# Nanobody substitutions against a response regulator receiver protein

The target was a response regulator receiver protein from Arcanobacterium haemolyticum.

Target sequence: MDTTKKILVYSDNSDVRESVKRAVGRKVGHTSTPIEWVEGATPDGTILKIREAEEACEPFDLLILDAETPKLGGIGLGKMVRDEINEEIPYIVLIARPQDEWLARVARPEAILNYPTDLPQLTTSVESLIG

Starting nanobody, numbered sequentially: EVQLVESGGGLVQAGGSLGLSCSASGLIFGRGSTGWYRQAPGKQREFVARILLLGQTDYADTVKGRFTISRDNAKNTVYLQMNSLKPEDTAVYYCSSRGGLPGVYWGQGTLVTVSS

A model of the two together, with the target as the first chain:
Amino acid sequence: MDTTKKILVYSDNSDVRESVKRAVGRKVGHTSTPIEWVEGATPDGTILKIREAEEACEPFDLLILDAETPKLGGIGLGKMVRDEINEEIPYIVLIARPQDEWLARVARPEAILNYPTDLPQLTTSVESLIG
Amino acid sequence: EVQLVESGGGLVQAGGSLGLSCSASGLIFGRGSTGWYRQAPGKQREFVARILLLGQTDYADTVKGRFTISRDNAKNTVYLQMNSLKPEDTAVYYCSSRGGLPGVYWGQGTLVTVSS
């Protein structure tokens, strides 16, 4: 059954969110499966959207989390979602510098990608994880 | 149906080595992260090692430098090489993976006993 995949992109930076959506597109890789994009710009607003999806029994299929988001970065948000909301939602962490990879591992993501360098690899990663 | 099966457990003397493997059907290790966890009698299950979608690895502090996780996508198998084993490594070892599916799947475990 072809079910729309719901992906949340979390960053306070609208250019990051738009670049992610542009790189990944409207379908999961080379499949016919459409993507419903949801954007999160703030920690509290993003957490609310994730909790609302859980309450509706329509959890997100993937989170793409910008580690550079102020107040609560993508690493911290990923840990919070795993520990407090739903441990089964996969997520990708975007880091600005390769040396921050060790820190991103703490969130136990499915993948760690350098932004913007690894944007081409983001599309194949999404297809691997949810395609 | 998804099945993960660990193998390679057994009895080994302290200081020795042991290789574990995890095979899967209905799940593709190369499509997501895979981890090894362990649970000693009377204790909580604890993280040991994981390999991410793109091959990055991470280890618990208690095993760094002694254990190595690896993945062979062609064989759809994940390995845990355990060297310099200590009695405190005695536990049931579980593999866990998503493999591009909704949810997280677990194997039944393989017992590793390290004698002093």

All structures and binding effects described here were inferred by computation, not observed.

## CDR1 and CDR3 near target Glu110

Design 1 applied p.Gly32Thr/p.Arg98Glu to the starting nanobody, the first template. Gly32 (CDR1) grazed target Glu110 and Leu129. Arg98 (CDR3) formed a salt bridge with target Glu110, hydrogen-bonded to the Glu88 backbone and rested on Pro90. The predicted effect was strongly negative, and no reliable pose emerged. Placing an acid among target acids may have contributed.

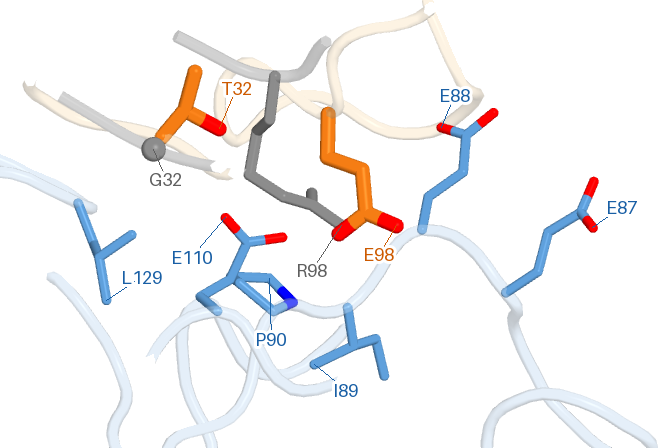
Substitutions p.Gly32Thr/p.Arg98Glu overlaid on the template's pose near target Glu88, Glu110 and Leu129, with old side chains gray, new ones orange and target residues blue. Here and below, any dashes link polar atoms that lie close in one sampled model; only those that persist from model to model count as bonds in the text.

## CDR2 along the target strand

Design 2 carried p.Phe29Leu/p.Leu52Asp. Phe29 (CDR1) had no steady partner, while Leu52 lay against target Pro109 and Ile112. Predicted affinity was higher, and this became the template. Leu29 stayed out of contact, Asp52 and binder Arg98 packed against target Glu110, and binder Ser33, Leu54 and Gln56 each lost a contact. These shifts did not readily explain the gain.

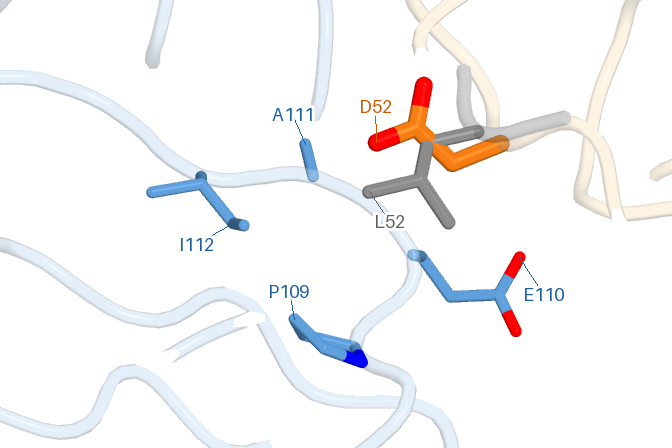
Substitution p.Leu52Asp beside target Pro109, Glu110 and Ile112.

Design 3 introduced p.Arg50Ser/p.Leu54Trp. Arg50 had leaned on target Arg108 and hydrogen-bonded to the Pro109 backbone, and Leu54 had touched target Ala111 and Gln121. The design ranked far worse and could not be placed confidently. Serine may have been too short, or tryptophan too bulky.

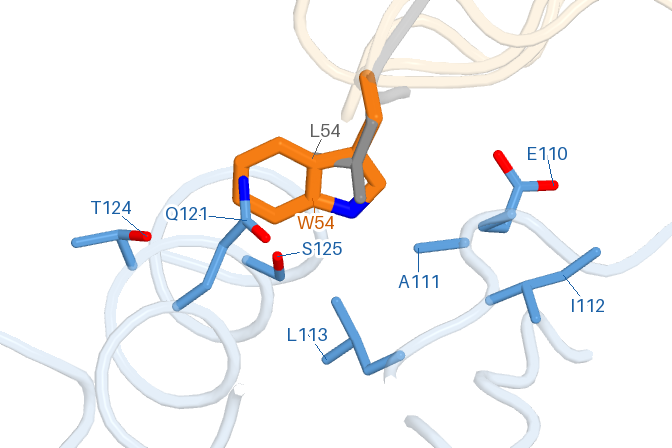
Substitution p.Leu54Trp overlaid on the template's pose near target Ala111, Leu113 and Gln121.

In design 4, p.Leu53Phe/p.Gln56Leu replaced two CDR2 residues. Leu53 paired backbones with target Glu110 and nestled against helix residues Ser125, Ser128 and Leu129, while Gln56 hydrogen-bonded to target Arg105. The pair was predicted to impair binding severely, leaving the pose uncertain. A ring might have crowded the helix, and leucine could not make glutamine's side-chain hydrogen bonds.

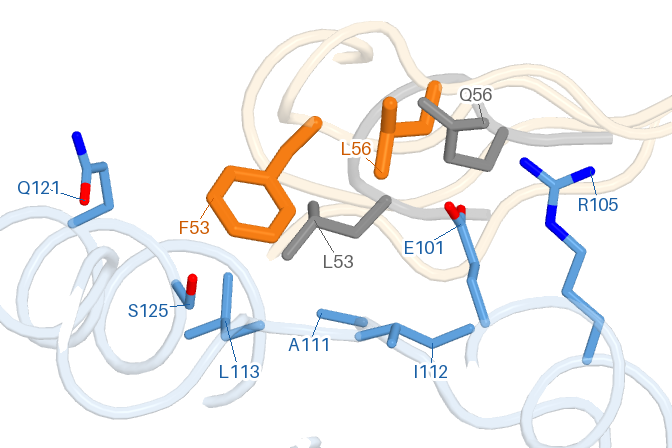
Substitutions p.Leu53Phe/p.Gln56Leu near target Arg105, Ala111 and Ser125.

## The target helix at Ser128 and Leu129

Design 5 made one substitution, p.Gly100Ile, at a CDR3 residue that brushed target Ser128 and Leu129. It was expected to be a much weaker binder and had no dependable pose. The loop probably needed glycine's small size or backbone freedom.

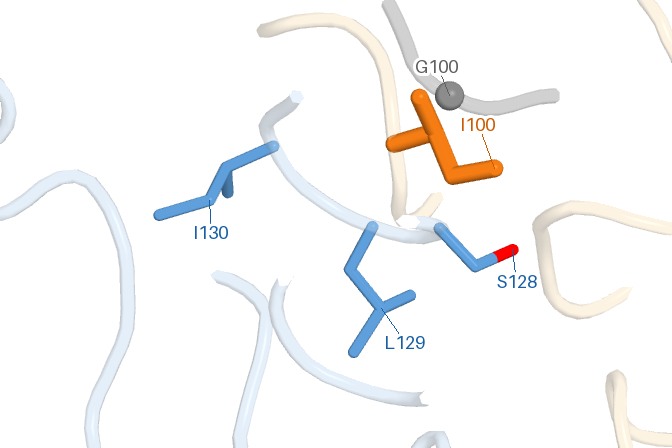
Substitution p.Gly100Ile overlaid on the template's pose near target Ser128 and Leu129.

Design 6, p.Leu53Tyr/p.Arg98Phe, altered the leucine against the target helix and the arginine bridging to target Glu110. Predicted affinity was far lower, with no trustworthy pose. Phenylalanine could not supply the salt bridge, and a ring at binder position 53 may again have fitted poorly.

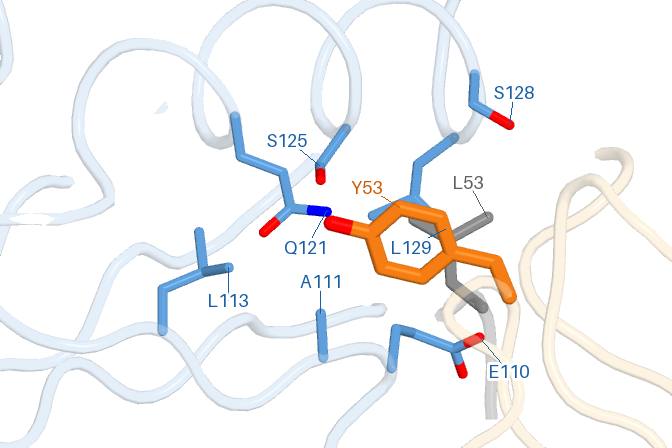
Substitution p.Leu53Tyr overlaid on the template's pose near target Glu110, Ser125 and Leu129.

## Around target Arg105 and Arg108

Design 7 combined p.Gly30Phe/p.Arg50Lys. Gly30 (CDR1) only skimmed target Ser128, and Arg50 engaged target Arg108 and the Pro109 backbone. The predicted effect was sharply negative, and placement was uncertain. Phenylalanine may have lacked room, or lysine may have lacked a flat face to lay against the target arginine.

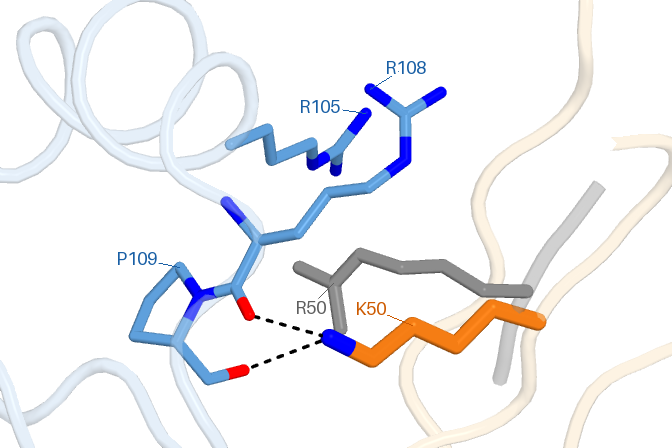
Substitution p.Arg50Lys near target Arg105, Arg108 and Pro109.

Design 8 changed the same two residues, facing target Ser128 and Arg108, with p.Gly30Ser/p.Arg50Tyr. It ranked better and became the template. Ser30 remained peripheral, while Tyr50 packed against target Arg108 and hydrogen-bonded to Arg105. Target Arg105 also gained a salt bridge with binder Asp52 and packing from Gln56. A neutral ring plausibly suited this basic patch, although serine's share was not separated.

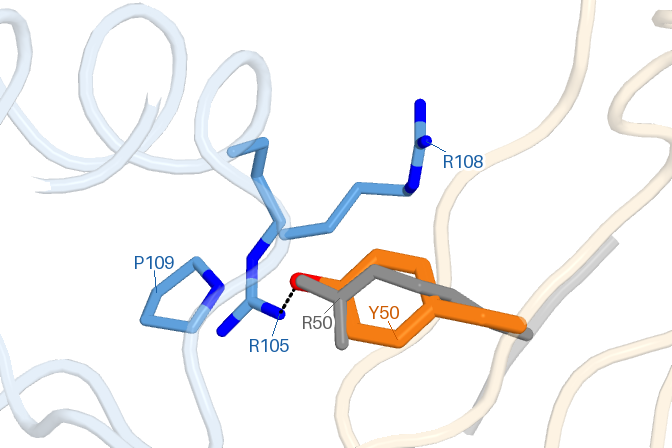
Substitution p.Arg50Tyr near target Arg105, Arg108 and Pro109.

Design 9 tested p.Asp52Tyr, replacing the acid that bridged to target Arg105 and touched Glu110. It was predicted to impair binding greatly. Tyr52 settled on target Pro109 and Ile112, and binder Leu54, Gln56 and Val104 lost packing. Binder Asp58 took over the bridge and Tyr50 bonded to the target Arg108 backbone, but this apparently did not compensate for losing the acid at 52.

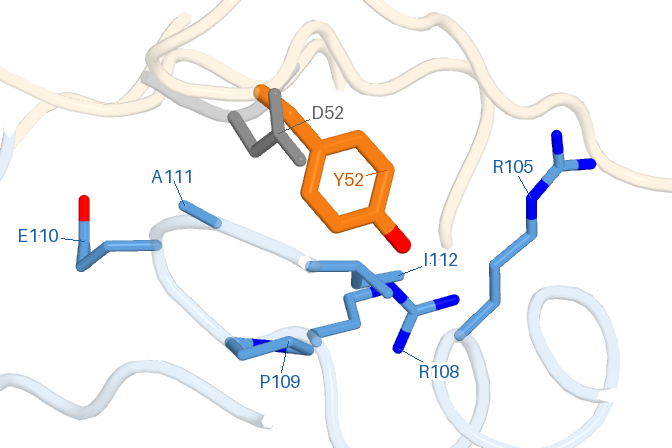
Substitution p.Asp52Tyr near target Arg105, Pro109, Glu110 and Ile112.

## Between target Glu110 and Leu129

In design 10, p.Gly32Ile added a side chain where glycine had lightly touched target Glu110 and Leu129. Predicted affinity fell steeply, and no convincing pose was found. Together with the threonine in design 1, this suggested little room for a branched residue.

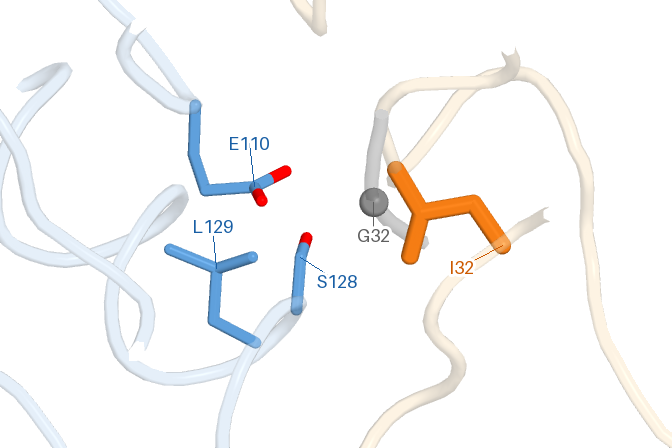
Substitution p.Gly32Ile near target Glu110, Ser128 and Leu129.

Design 11 carried p.Arg98Tyr/p.Gly100Trp. Arg98 had engaged target Glu88, Pro90 and Glu110, and Gly100 had bordered Ser128 and Leu129. The design ranked much worse, without a credible pose. Both lost charge and added bulk were plausible causes.

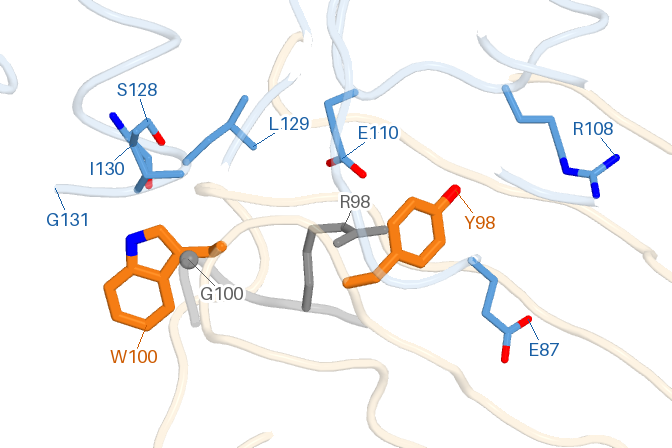
Substitutions p.Arg98Tyr/p.Gly100Trp overlaid on the template's pose near target Glu110, Ser128 and Leu129.

Design 12 introduced p.Ser33Thr/p.Gly103Glu. Ser33 (CDR1) made backbone and side-chain hydrogen bonds to target Glu110, and Gly103 (CDR3) grazed target Glu88. A far weaker binder was predicted. Thr33 kept both bonds and Glu103 remained marginal, while binder Leu53 lost packing with target Ser128, as did Arg98 with Glu110. These modest changes did not account for so large a drop.

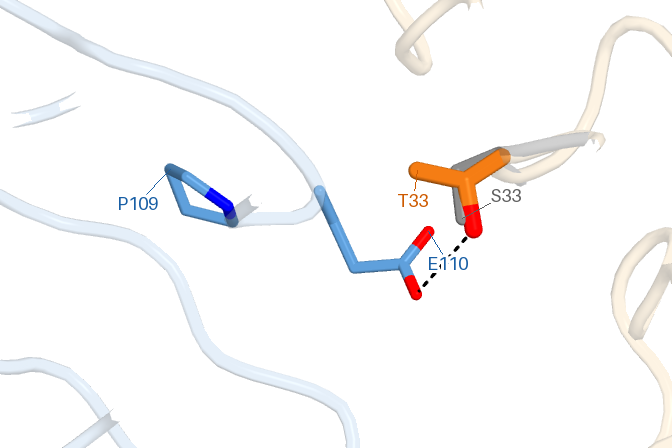
Substitution p.Ser33Thr beside target Pro109 and Glu110.

Design 13, p.Arg98Phe/p.Gly100Val, again replaced the partner of target Glu110 and the glycine beside Leu129. The predicted effect was heavily negative, and the pose was unresolved. Even valine may have been too large, though the missing salt bridge offered another explanation.

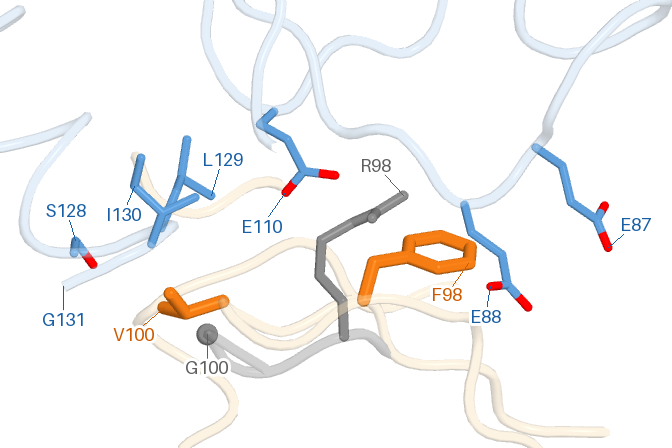
Substitutions p.Arg98Phe/p.Gly100Val overlaid on the template's pose near target Glu88, Glu110 and Leu129.

## The acidic target loop and the interface rim

Design 14 made p.Arg98Lys/p.Val104Thr. Arg98 linked target Glu88, Pro90 and Glu110, while Val104 (CDR3) rested on Glu88. Predicted affinity was lower. Lys98 kept the packing and bonded to the target Glu87 backbone but formed no salt bridge, and Thr104 only brushed Glu87 and Glu88. Binder Arg31 and Gly100 gained hydrogen bonds to the target helix. Positive charge alone seemed insufficient, though reduced packing at 104 could also have mattered.

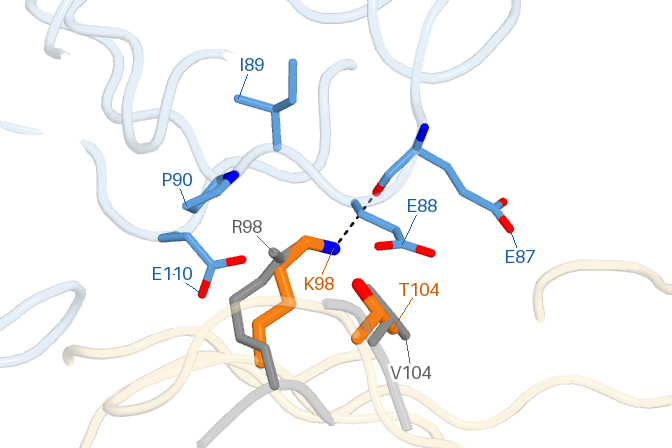
Substitutions p.Arg98Lys/p.Val104Thr near target Glu87, Glu88, Pro90 and Glu110.

Design 15 paired p.Asp52Leu/p.Val104Lys, at residues that bridged to target Arg105 and packed against Glu88, respectively. It ranked far worse. Leu52 returned to target Pro109 and Ile112, and Lys104 reached Glu88 only through its own backbone. Binder Leu53, Gln56 and Thr57 gained contacts, while Arg98 lost its packing with target Glu110. As in design 9, losing the aspartate was a likely cost.

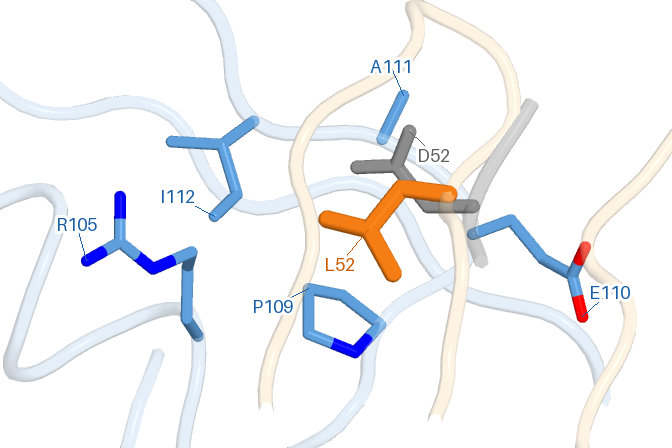
Substitution p.Asp52Leu near target Arg105, Pro109 and Ile112.

Design 16 carried p.Arg31Lys/p.Gly103Arg. Arg31 (CDR1) had hydrogen-bonded to the backbone of target Ser128 and Gly131, and Gly103 had skimmed Glu88. It was expected to be a weaker binder. Lys31 lost both bonds, and Arg103 scarcely met Glu88. Binder Val104 gained a backbone bond to target Glu88, while Arg98 lost packing with Glu110. Arginine's forked tip at 31 probably spanned the two backbone sites better than lysine could.

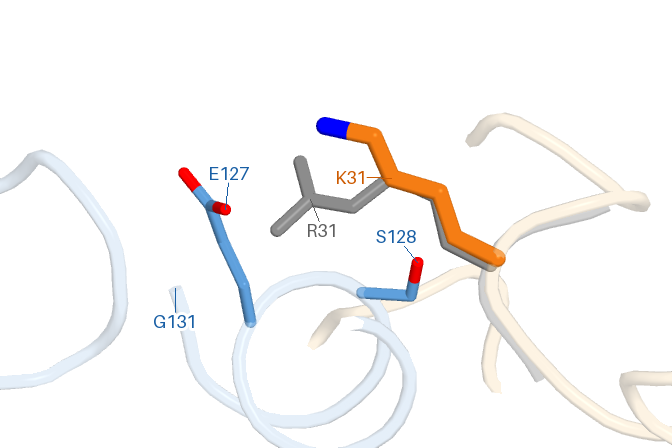
Substitution p.Arg31Lys near target Glu127, Ser128 and Gly131.

Design 17 made p.Val104Leu, where valine had rested on target Glu88. It was predicted to improve binding and became the template. Leu104 covered both target Glu87 and Glu88, and binder Arg98 added a bond to the Glu87 backbone and packing against Glu88. The longer hydrocarbon chain probably reached more of the glutamates' nonpolar stems.

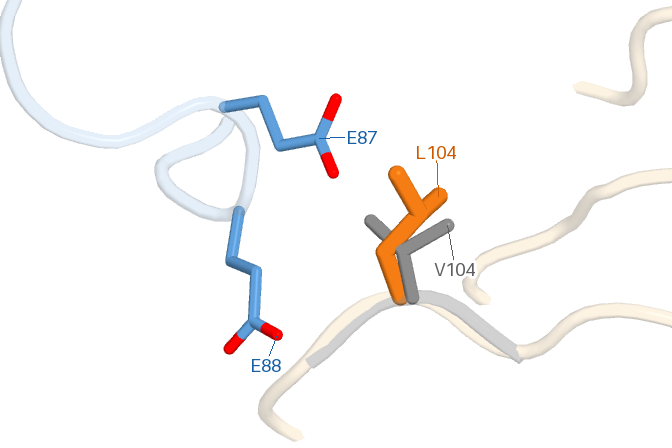
Substitution p.Val104Leu beside target Glu87 and Glu88.

## The interface as a whole

Design 17 was the best overall, ranking far better than the start with a confidently predicted interface. It carried p.Phe29Leu/p.Gly30Ser/p.Arg50Tyr/p.Leu52Asp/p.Val104Leu.

Its sequence: EVQLVESGGGLVQAGGSLGLSCSASGLILSRGSTGWYRQAPGKQREFVAYIDLLGQTDYADTVKGRFTISRDNAKNTVYLQMNSLKPEDTAVYYCSSRGGLPGLYWGQGTLVTVSS

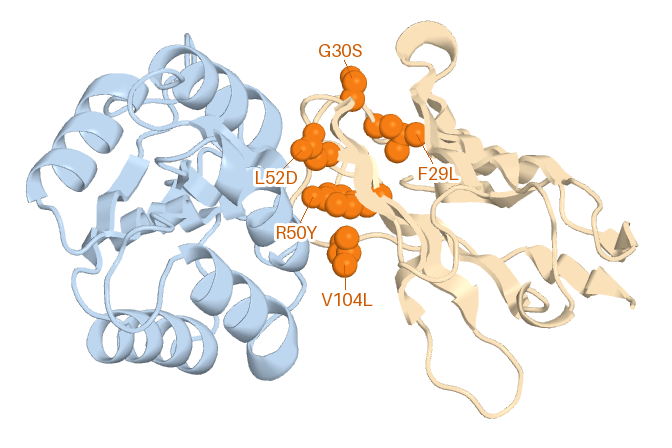
The whole final complex, with the target pale blue, the binder pale orange and side chains differing from the start as orange spheres.

The predictions favored a binder that held target Glu110 through a salt bridge from Arg98, hydrogen bonds from Ser33 and backbone pairing from Leu53. At the basic patch, they favored an acid at binder position 52 for target Arg105 and a tyrosine at 50, which joined framework Phe47 against target Arg108. Binder Leu53 and Leu54 supplied aliphatic packing along the target helix and strand, Arg31 bonded to the backbone at the helix end, and Leu104 covered target Glu87 and Glu88.

The clearest things to avoid, each tested alone, were isoleucine in place of binder Gly32 or Gly100 and tyrosine in place of Asp52. Paired substitutions also argued, less directly, against replacing Arg31 or Arg98 even with lysine, placing rings at 53 or 54, and adding charge at 103.